Editing a nanobody against a bacterial HTH arsR-type domain-containing protein

Target sequence: MQDTLSHIFFALSDPTRRSLLEALSRGDATVSDLASPLLKQMSLPAITKHIKVLVNAGLVTKSVDAQFRQCSINHEAFKDVTDWMEQYRLLWGERFDRLDAYLLNTSKQKDKSRHKETQTFKKRKS

Starting nanobody, numbered sequentially along the chain: QVQLQESGGGLVQPGGSLRLSCAASGSISGISIMGWYRQVPGKERELVATILLFGATNFADSARGRFTISRGNAKNTVYLQMNNLKPEDTAVYYCWSAYIGRGSSETWGQGTQVTVSS

Here is the predicted structure of the unmutated complex.
Amino acid sequence: MQDTLSHIFFALSDPTRRSLLEALSRGDATVSDLASPLLKQMSLPAITKHIKVLVNAGLVTKSVDAQFRQCSINHEAFKDVTDWMEQYRLLWGERFDRLDAYLLNTSKQKDKSRHKETQTFKKRKS
Amino acid sequence: QVQLQESGGGLVQPGGSLRLSCAASGSISGISIMGWYRQVPGKERELVATILLFGATNFADSARGRFTISRGNAKNTVYLQMNNLKPEDTAVYYCWSAYIGRGSSETWGQGTQVTVSS
């Protein structure tokens, strides 16, 4: 049972995979192109595994032409993420309004802290 | 054209610490990996540590546990914190950077001397 958005977030949670996506955002590349400098950091099987996770999540496509095995970023796959983030961005706007209220309450909580020293039992379980 | 400028080398007693810095300038967009190599005269340069754009690190066995590598907030600076230094750590330390992907290339700094004298 697979949730597309969960696959994408799992793929994005790893810094190596984000570095690979950044490289592919600058242009298509073969597995060999991607691997060359990364071999300073990790083994070729590890690099191949990272690329496979990106392909399985739909974020990267490999060329069907076996001679050139190009990896490309799949811009369409990011639509699910951008749609979800837009919902979250709207909620974030509401949180800015709440942050302003919180900062006002922080000033009032300094006053309540002085009262709390004399009335501690009242503020339990609000 | 990427240019790398190292700093922070010097003379230190065994057991001491040094922090090397490397600032990248020029066409730094797209630098994917940075790191440090070192070279003792008469020997080949050897890897010390690498760090990816988003923070994943790797260390040579001789450095693991004693050295740490990090990137600055602007991501165009890399630091090597070297602790518990030993005489065998004496070398010229070179900053290194590379692009990952098509047309990948690497750039080297001019090096900074680290001397651990007993």

All structures and binding outcomes here are computed predictions, not experimental measurements.

The first design changes the binder's phenylalanine 54 to serine in CDR2, removing a ring that rests against target Pro15, Arg18 and Ser19. Predicted binding is impaired. Ser54 hydrogen bonds to Ser19 and the Pro15 backbone, which apparently cannot replace the ring's broad contact with this helix. The starting nanobody remains the template, the best design so far.

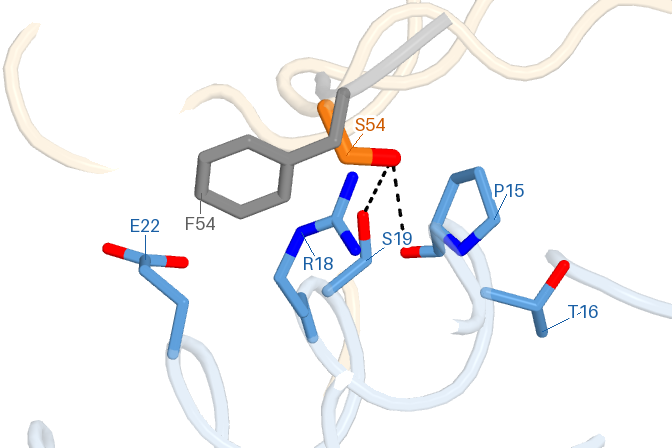
Phenylalanine 54 to serine, with the old side chain gray, the new one orange, and target residues including Pro15, Arg18 and Ser19 blue. The close-ups each come from a single predicted structure, whose polar contacts are dashed; a bond that most other predictions lack is treated as absent in the text.

The next design combines glycine 30 to asparagine, tyrosine 99 to phenylalanine and glycine 101 to glutamine. Gly30 in CDR1 bonds through its backbone to target Arg26, while the two CDR3 residues only graze the target. The edits leave predicted binding about as it is. Binder Gln101 and Ser29 gain contacts with Arg26 as Ser32 and Ile100 lose their bonds to it, perhaps an even trade.

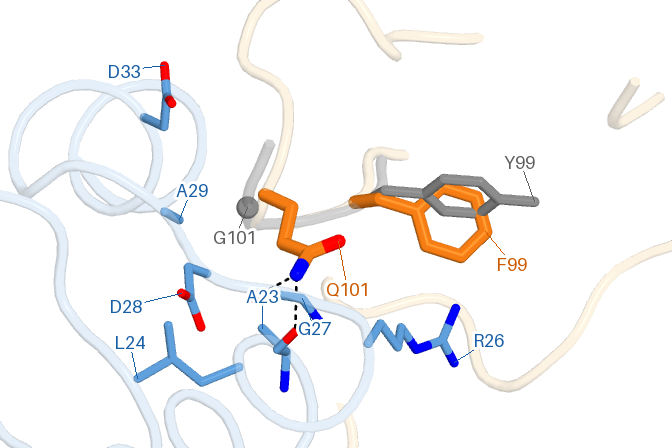
Glycine 101 to glutamine and tyrosine 99 to phenylalanine, near target Arg26, Ala29 and Asp33.

Isoleucine 33 to glutamate alters a CDR1 residue that brushes target Pro37 and Gln41. The result is a large loss in predicted affinity. The binder cannot be placed reliably, possibly because a charge is costly to bury beside nonpolar target Pro37 and Leu38.

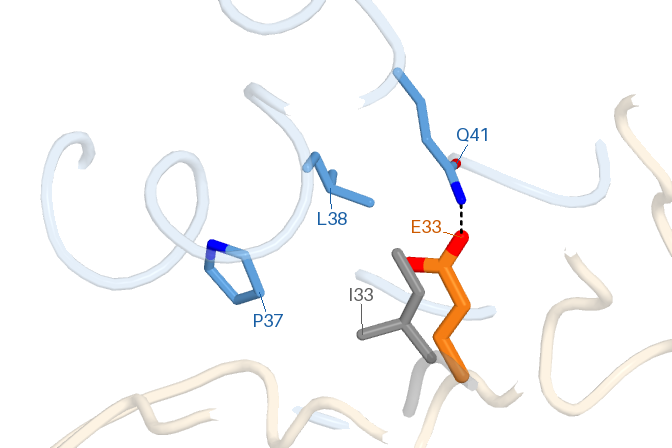
Isoleucine 33 to glutamate, near target Pro37, Leu38 and Gln41.

Glycine 101 to arginine adds a long side chain where CDR3 skims target Ala29, Asp33 and Leu34. Modelled binding is severely impaired, and no dependable complex emerges. Glutamine is tolerated here alongside other edits, so arginine's charge or reach may be the difficulty.

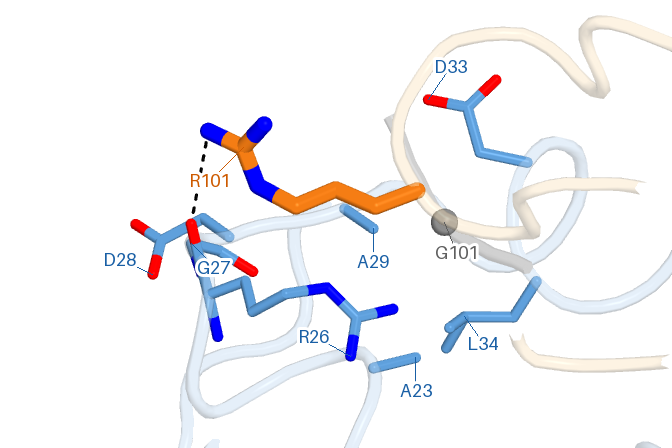
Glycine 101 to arginine, near target Arg26, Ala29, Asp33 and Leu34.

Phenylalanine 54 to aspartate again removes the ring lying against target Pro15, Arg18 and Ser19. This weakens predicted binding. Asp54 forms a salt bridge with Arg18, while binder Ser32 loses its bond to target Arg26. As with serine, a small polar group seems a poor substitute for aromatic surface.

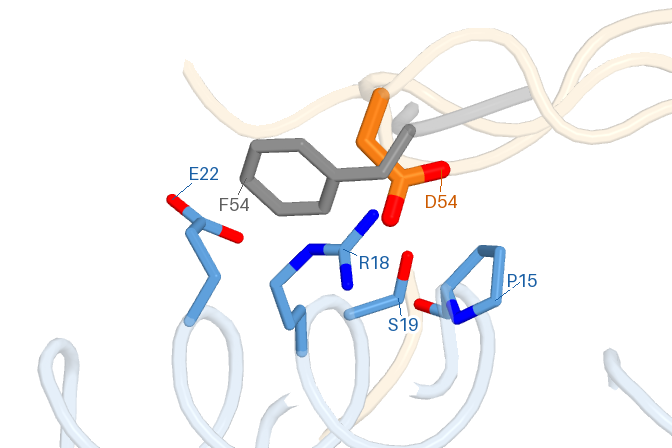
Phenylalanine 54 to aspartate, near target Pro15, Arg18 and Ser19.

Leucine 53 to asparagine, alanine 56 to serine and isoleucine 100 to tyrosine come together. Leu53 touches target Glu22, Ala56 meets target Pro15 and Gln41, and Ile100 nestles among target Ala23, Leu34, Pro37 and Leu38. Computed affinity falls sharply, with no trustworthy placement. Tyrosine may overfill that hydrophobic patch, but its effect is not isolated.

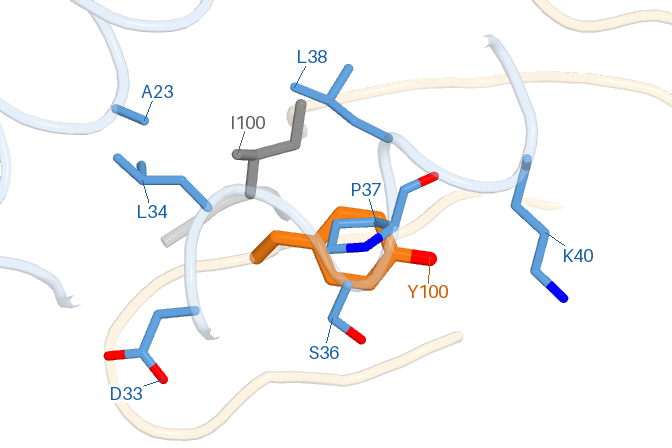
Isoleucine 100 to tyrosine, overlaid on the template's pose near target Ala23, Leu34, Pro37 and Leu38.

Isoleucine 33 to tyrosine revisits the light contact with target Pro37 and Gln41. Predicted binding is improved, and this design becomes the template. Tyr33 lies against target Ser19 and Leu38 and hydrogen bonds to Ser19, while neighbouring contacts rearrange. Unlike glutamate, the ring probably fills space without burying a charge.

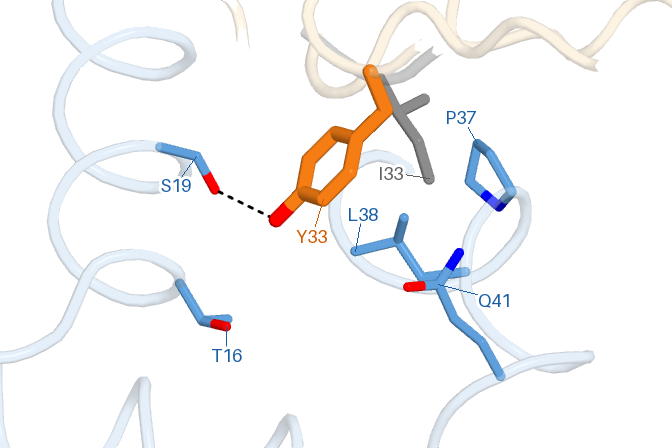
Isoleucine 33 to tyrosine, near target Ser19 and Leu38.

Next come leucine 52 to asparagine, tryptophan 96 to glutamine and isoleucine 100 to valine. Leu52 now touches target Pro15, Trp96 meets target Leu38, and Ile100 spans target Ser19, Leu20, Ala23, Pro37 and Leu38. The combination greatly weakens modelled binding and leaves the binder's position uncertain. Each edit removes nonpolar surface, a plausible shared cause.

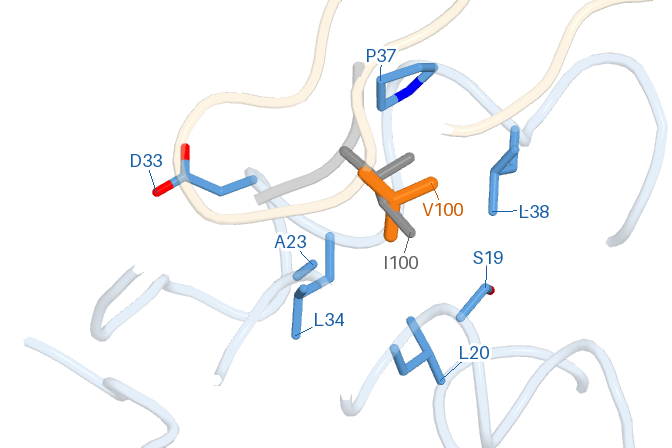
Isoleucine 100 to valine, overlaid on the template's pose near target Leu20, Ala23 and Leu38.

Tyrosine 99 to arginine replaces a ring that leans on target Arg26 and hydrogen bonds to it. There is a gain in predicted affinity, and the edit joins the template. Arg99 sits near the similarly charged Arg26, and binder Arg102 gains contact with target Gly27. These contacts do not readily explain the gain.

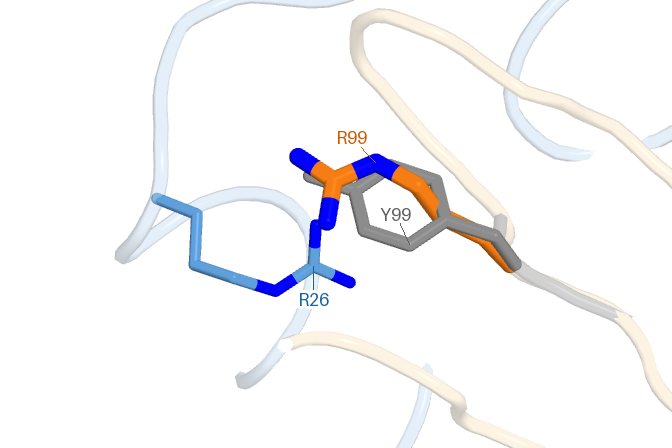
Tyrosine 99 to arginine, beside target Arg26.

Glutamate 106 to valine edits a CDR3 residue that forms a salt bridge with target Lys40. Computed binding is badly impaired, with no reliable arrangement of the chains. Valine cannot pair with lysine's charge, and its branched, nonpolar side chain may also disturb the loop.

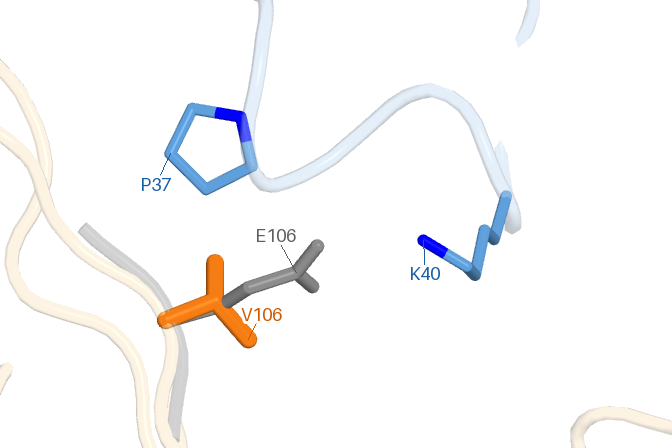
Glutamate 106 to valine, overlaid on the template's pose near target Pro37 and Lys40.

Phenylalanine 54 to tyrosine adds a hydroxyl to a ring that has no consistent target contact in this template. Predicted binding stays much the same. Tyr54 also finds no lasting partner, which likely explains the tolerance, although binder Ser104 loses its bond to the target's Asp33 backbone.

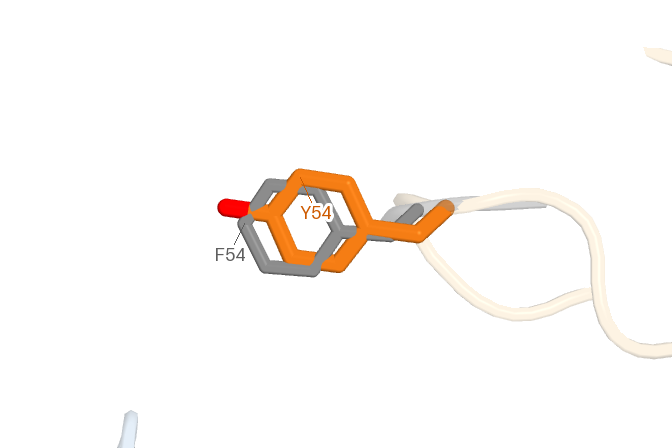
Phenylalanine 54 to tyrosine, with no target residue close enough to draw.

Serine 32 to aspartate changes a CDR1 residue hydrogen bonded to target Arg26. The design shows a loss in predicted affinity. Asp32 makes a salt bridge with Arg26, but binder Tyr33 leaves target Ser19 and binder Tyr37 loses its bond to target Gln41. The rearrangement may cost more than the bridge supplies.

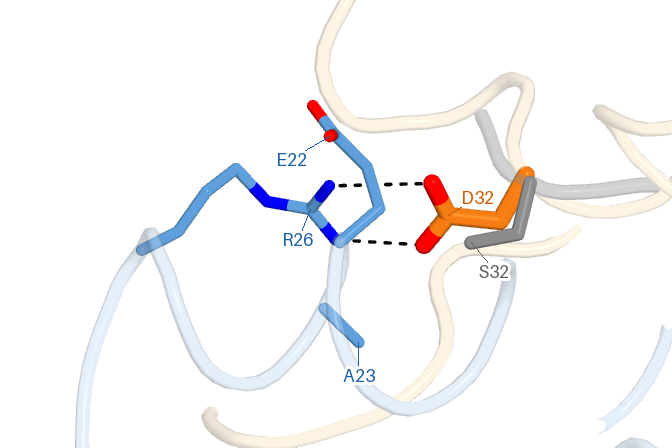
Serine 32 to aspartate, near target Glu22, Ala23 and Arg26.

Isoleucine 28 to threonine alters a CDR1 position without a regular target partner. Modelled binding is essentially unchanged. Thr28 likewise stays off the interface, probably why it matters little, though binder Ser104 again loses its bond to target Asp33.

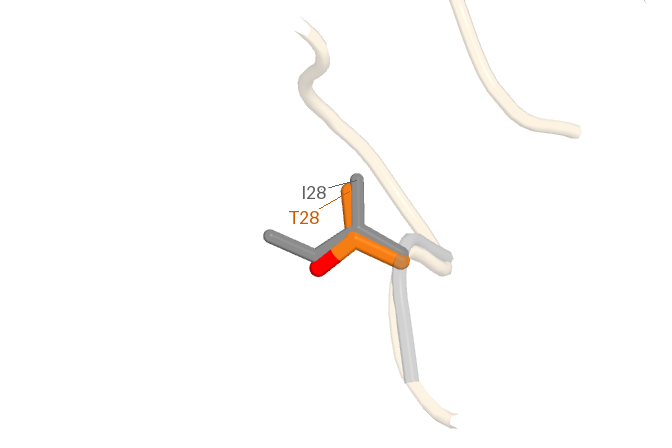
Isoleucine 28 to threonine, with no target residue near enough to show.

Serine 32 to aspartate returns with leucine 52 to glycine and serine 104 to asparagine. Ser32 bonds to target Arg26, Leu52 touches target Pro15, and Ser104 meets target Asp33 and Pro37. The combination strengthens predicted binding, and all three edits enter the template. Asp32 pairs with Arg26, Gly52 makes no lasting contact, and Asn104 bonds to target Ser36 while touching Pro37. Binder Phe54 regains Pro15, and binder Leu47 and Thr50 settle against target Gln41. Since Asp32 alone is unfavorable, its companions may let the interface reseat, though neither is tested separately.

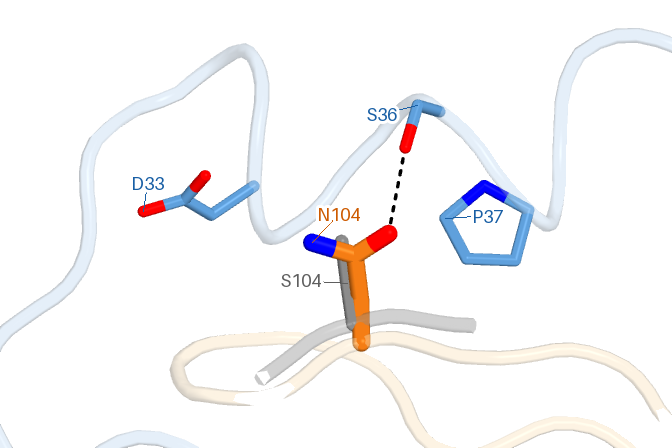
Serine 104 to asparagine, near target Asp33, Ser36 and Pro37.

Tyrosine 33 to alanine removes the ring resting on target Ser19 and Leu38. Expected affinity drops. Ala33 keeps neither contact. Because Tyr33 already lacks its hydrogen bond in this template, the loss suggests that the ring's bulk matters in itself.

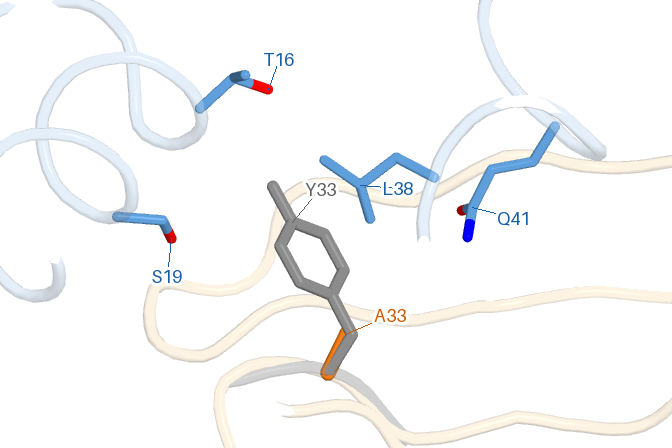
Tyrosine 33 to alanine, near target Ser19 and Leu38.

Glutamate 106 to serine shortens a residue that now touches target Pro37 instead of pairing with Lys40. Predicted binding is about the same, although Ser106 has no stable target contact. The contrast with valine may reflect serine's polarity, or the absence of a salt bridge to lose.

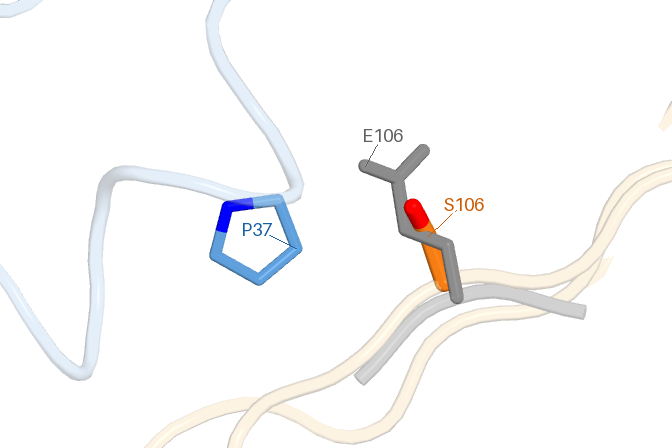
Glutamate 106 to serine, beside target Pro37.

Another design combines glycine 30 to arginine, threonine 50 to alanine and serine 105 to asparagine. Gly30 and Ser105 graze target Arg26 and Pro37 respectively, while Thr50 hydrogen bonds to target Gln41. The edits weaken computed binding. Arg30 forms a salt bridge with target Glu22 but approaches the positive Arg26, Ala50 nearly loses Gln41, and Asn105 remains peripheral. Repulsion or the looser hold on Gln41 could be responsible.

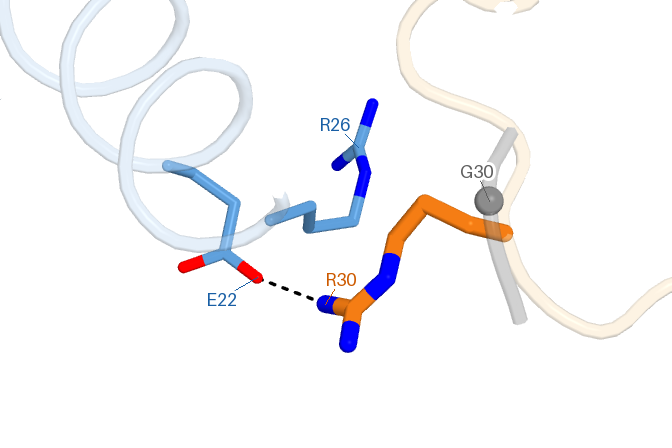
Glycine 30 to arginine, near target Glu22 and Arg26.

The best design overall carries Asp32, Tyr33, Gly52, Arg99 and Asn104. It has a confidently modelled interface and is predicted to bind far better than the starting nanobody.

Final sequence: QVQLQESGGGLVQPGGSLRLSCAASGSISGIDYMGWYRQVPGKERELVATIGLFGATNFADSARGRFTISRGNAKNTVYLQMNNLKPEDTAVYYCWSARIGRGNSETWGQGTQVTVSS

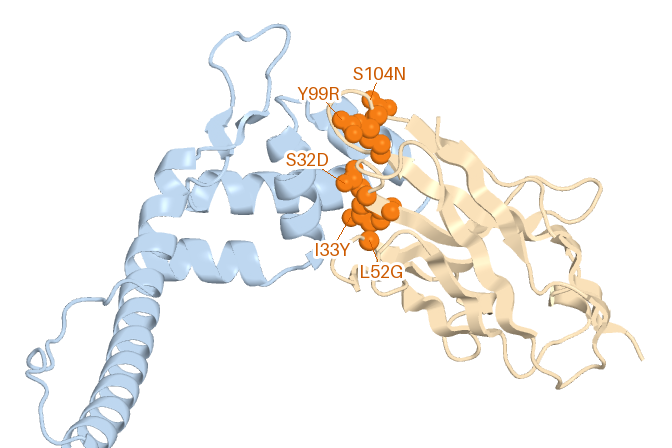
The final complex, with the target pale blue, the binder pale orange and side chains that differ from the start as orange spheres.

The predictions favor a binder that covers the nonpolar surfaces of this target's helices. That means an aromatic ring at position 33 against target Ser19 and Leu38, another at 54 against target Pro15, Arg18 and Ser19, and probably isoleucine at 100 among target Ala23, Leu34, Pro37 and Leu38. Around these they favor polar partners: binder Thr50 and Asn58 for target Gln41, and Asp32 for target Arg26 when accompanied by Gly52 and Asn104. Arginine is preferred to tyrosine at binder position 99, for unclear reasons.

In the binder, the predictions disfavor glutamate or alanine at 33, small polar residues at 54, arginine at 101, valine at 106, and trimming several hydrophobic contacts at once. A new salt bridge to this target does not by itself promise better predicted binding, especially when existing contacts are lost in making it.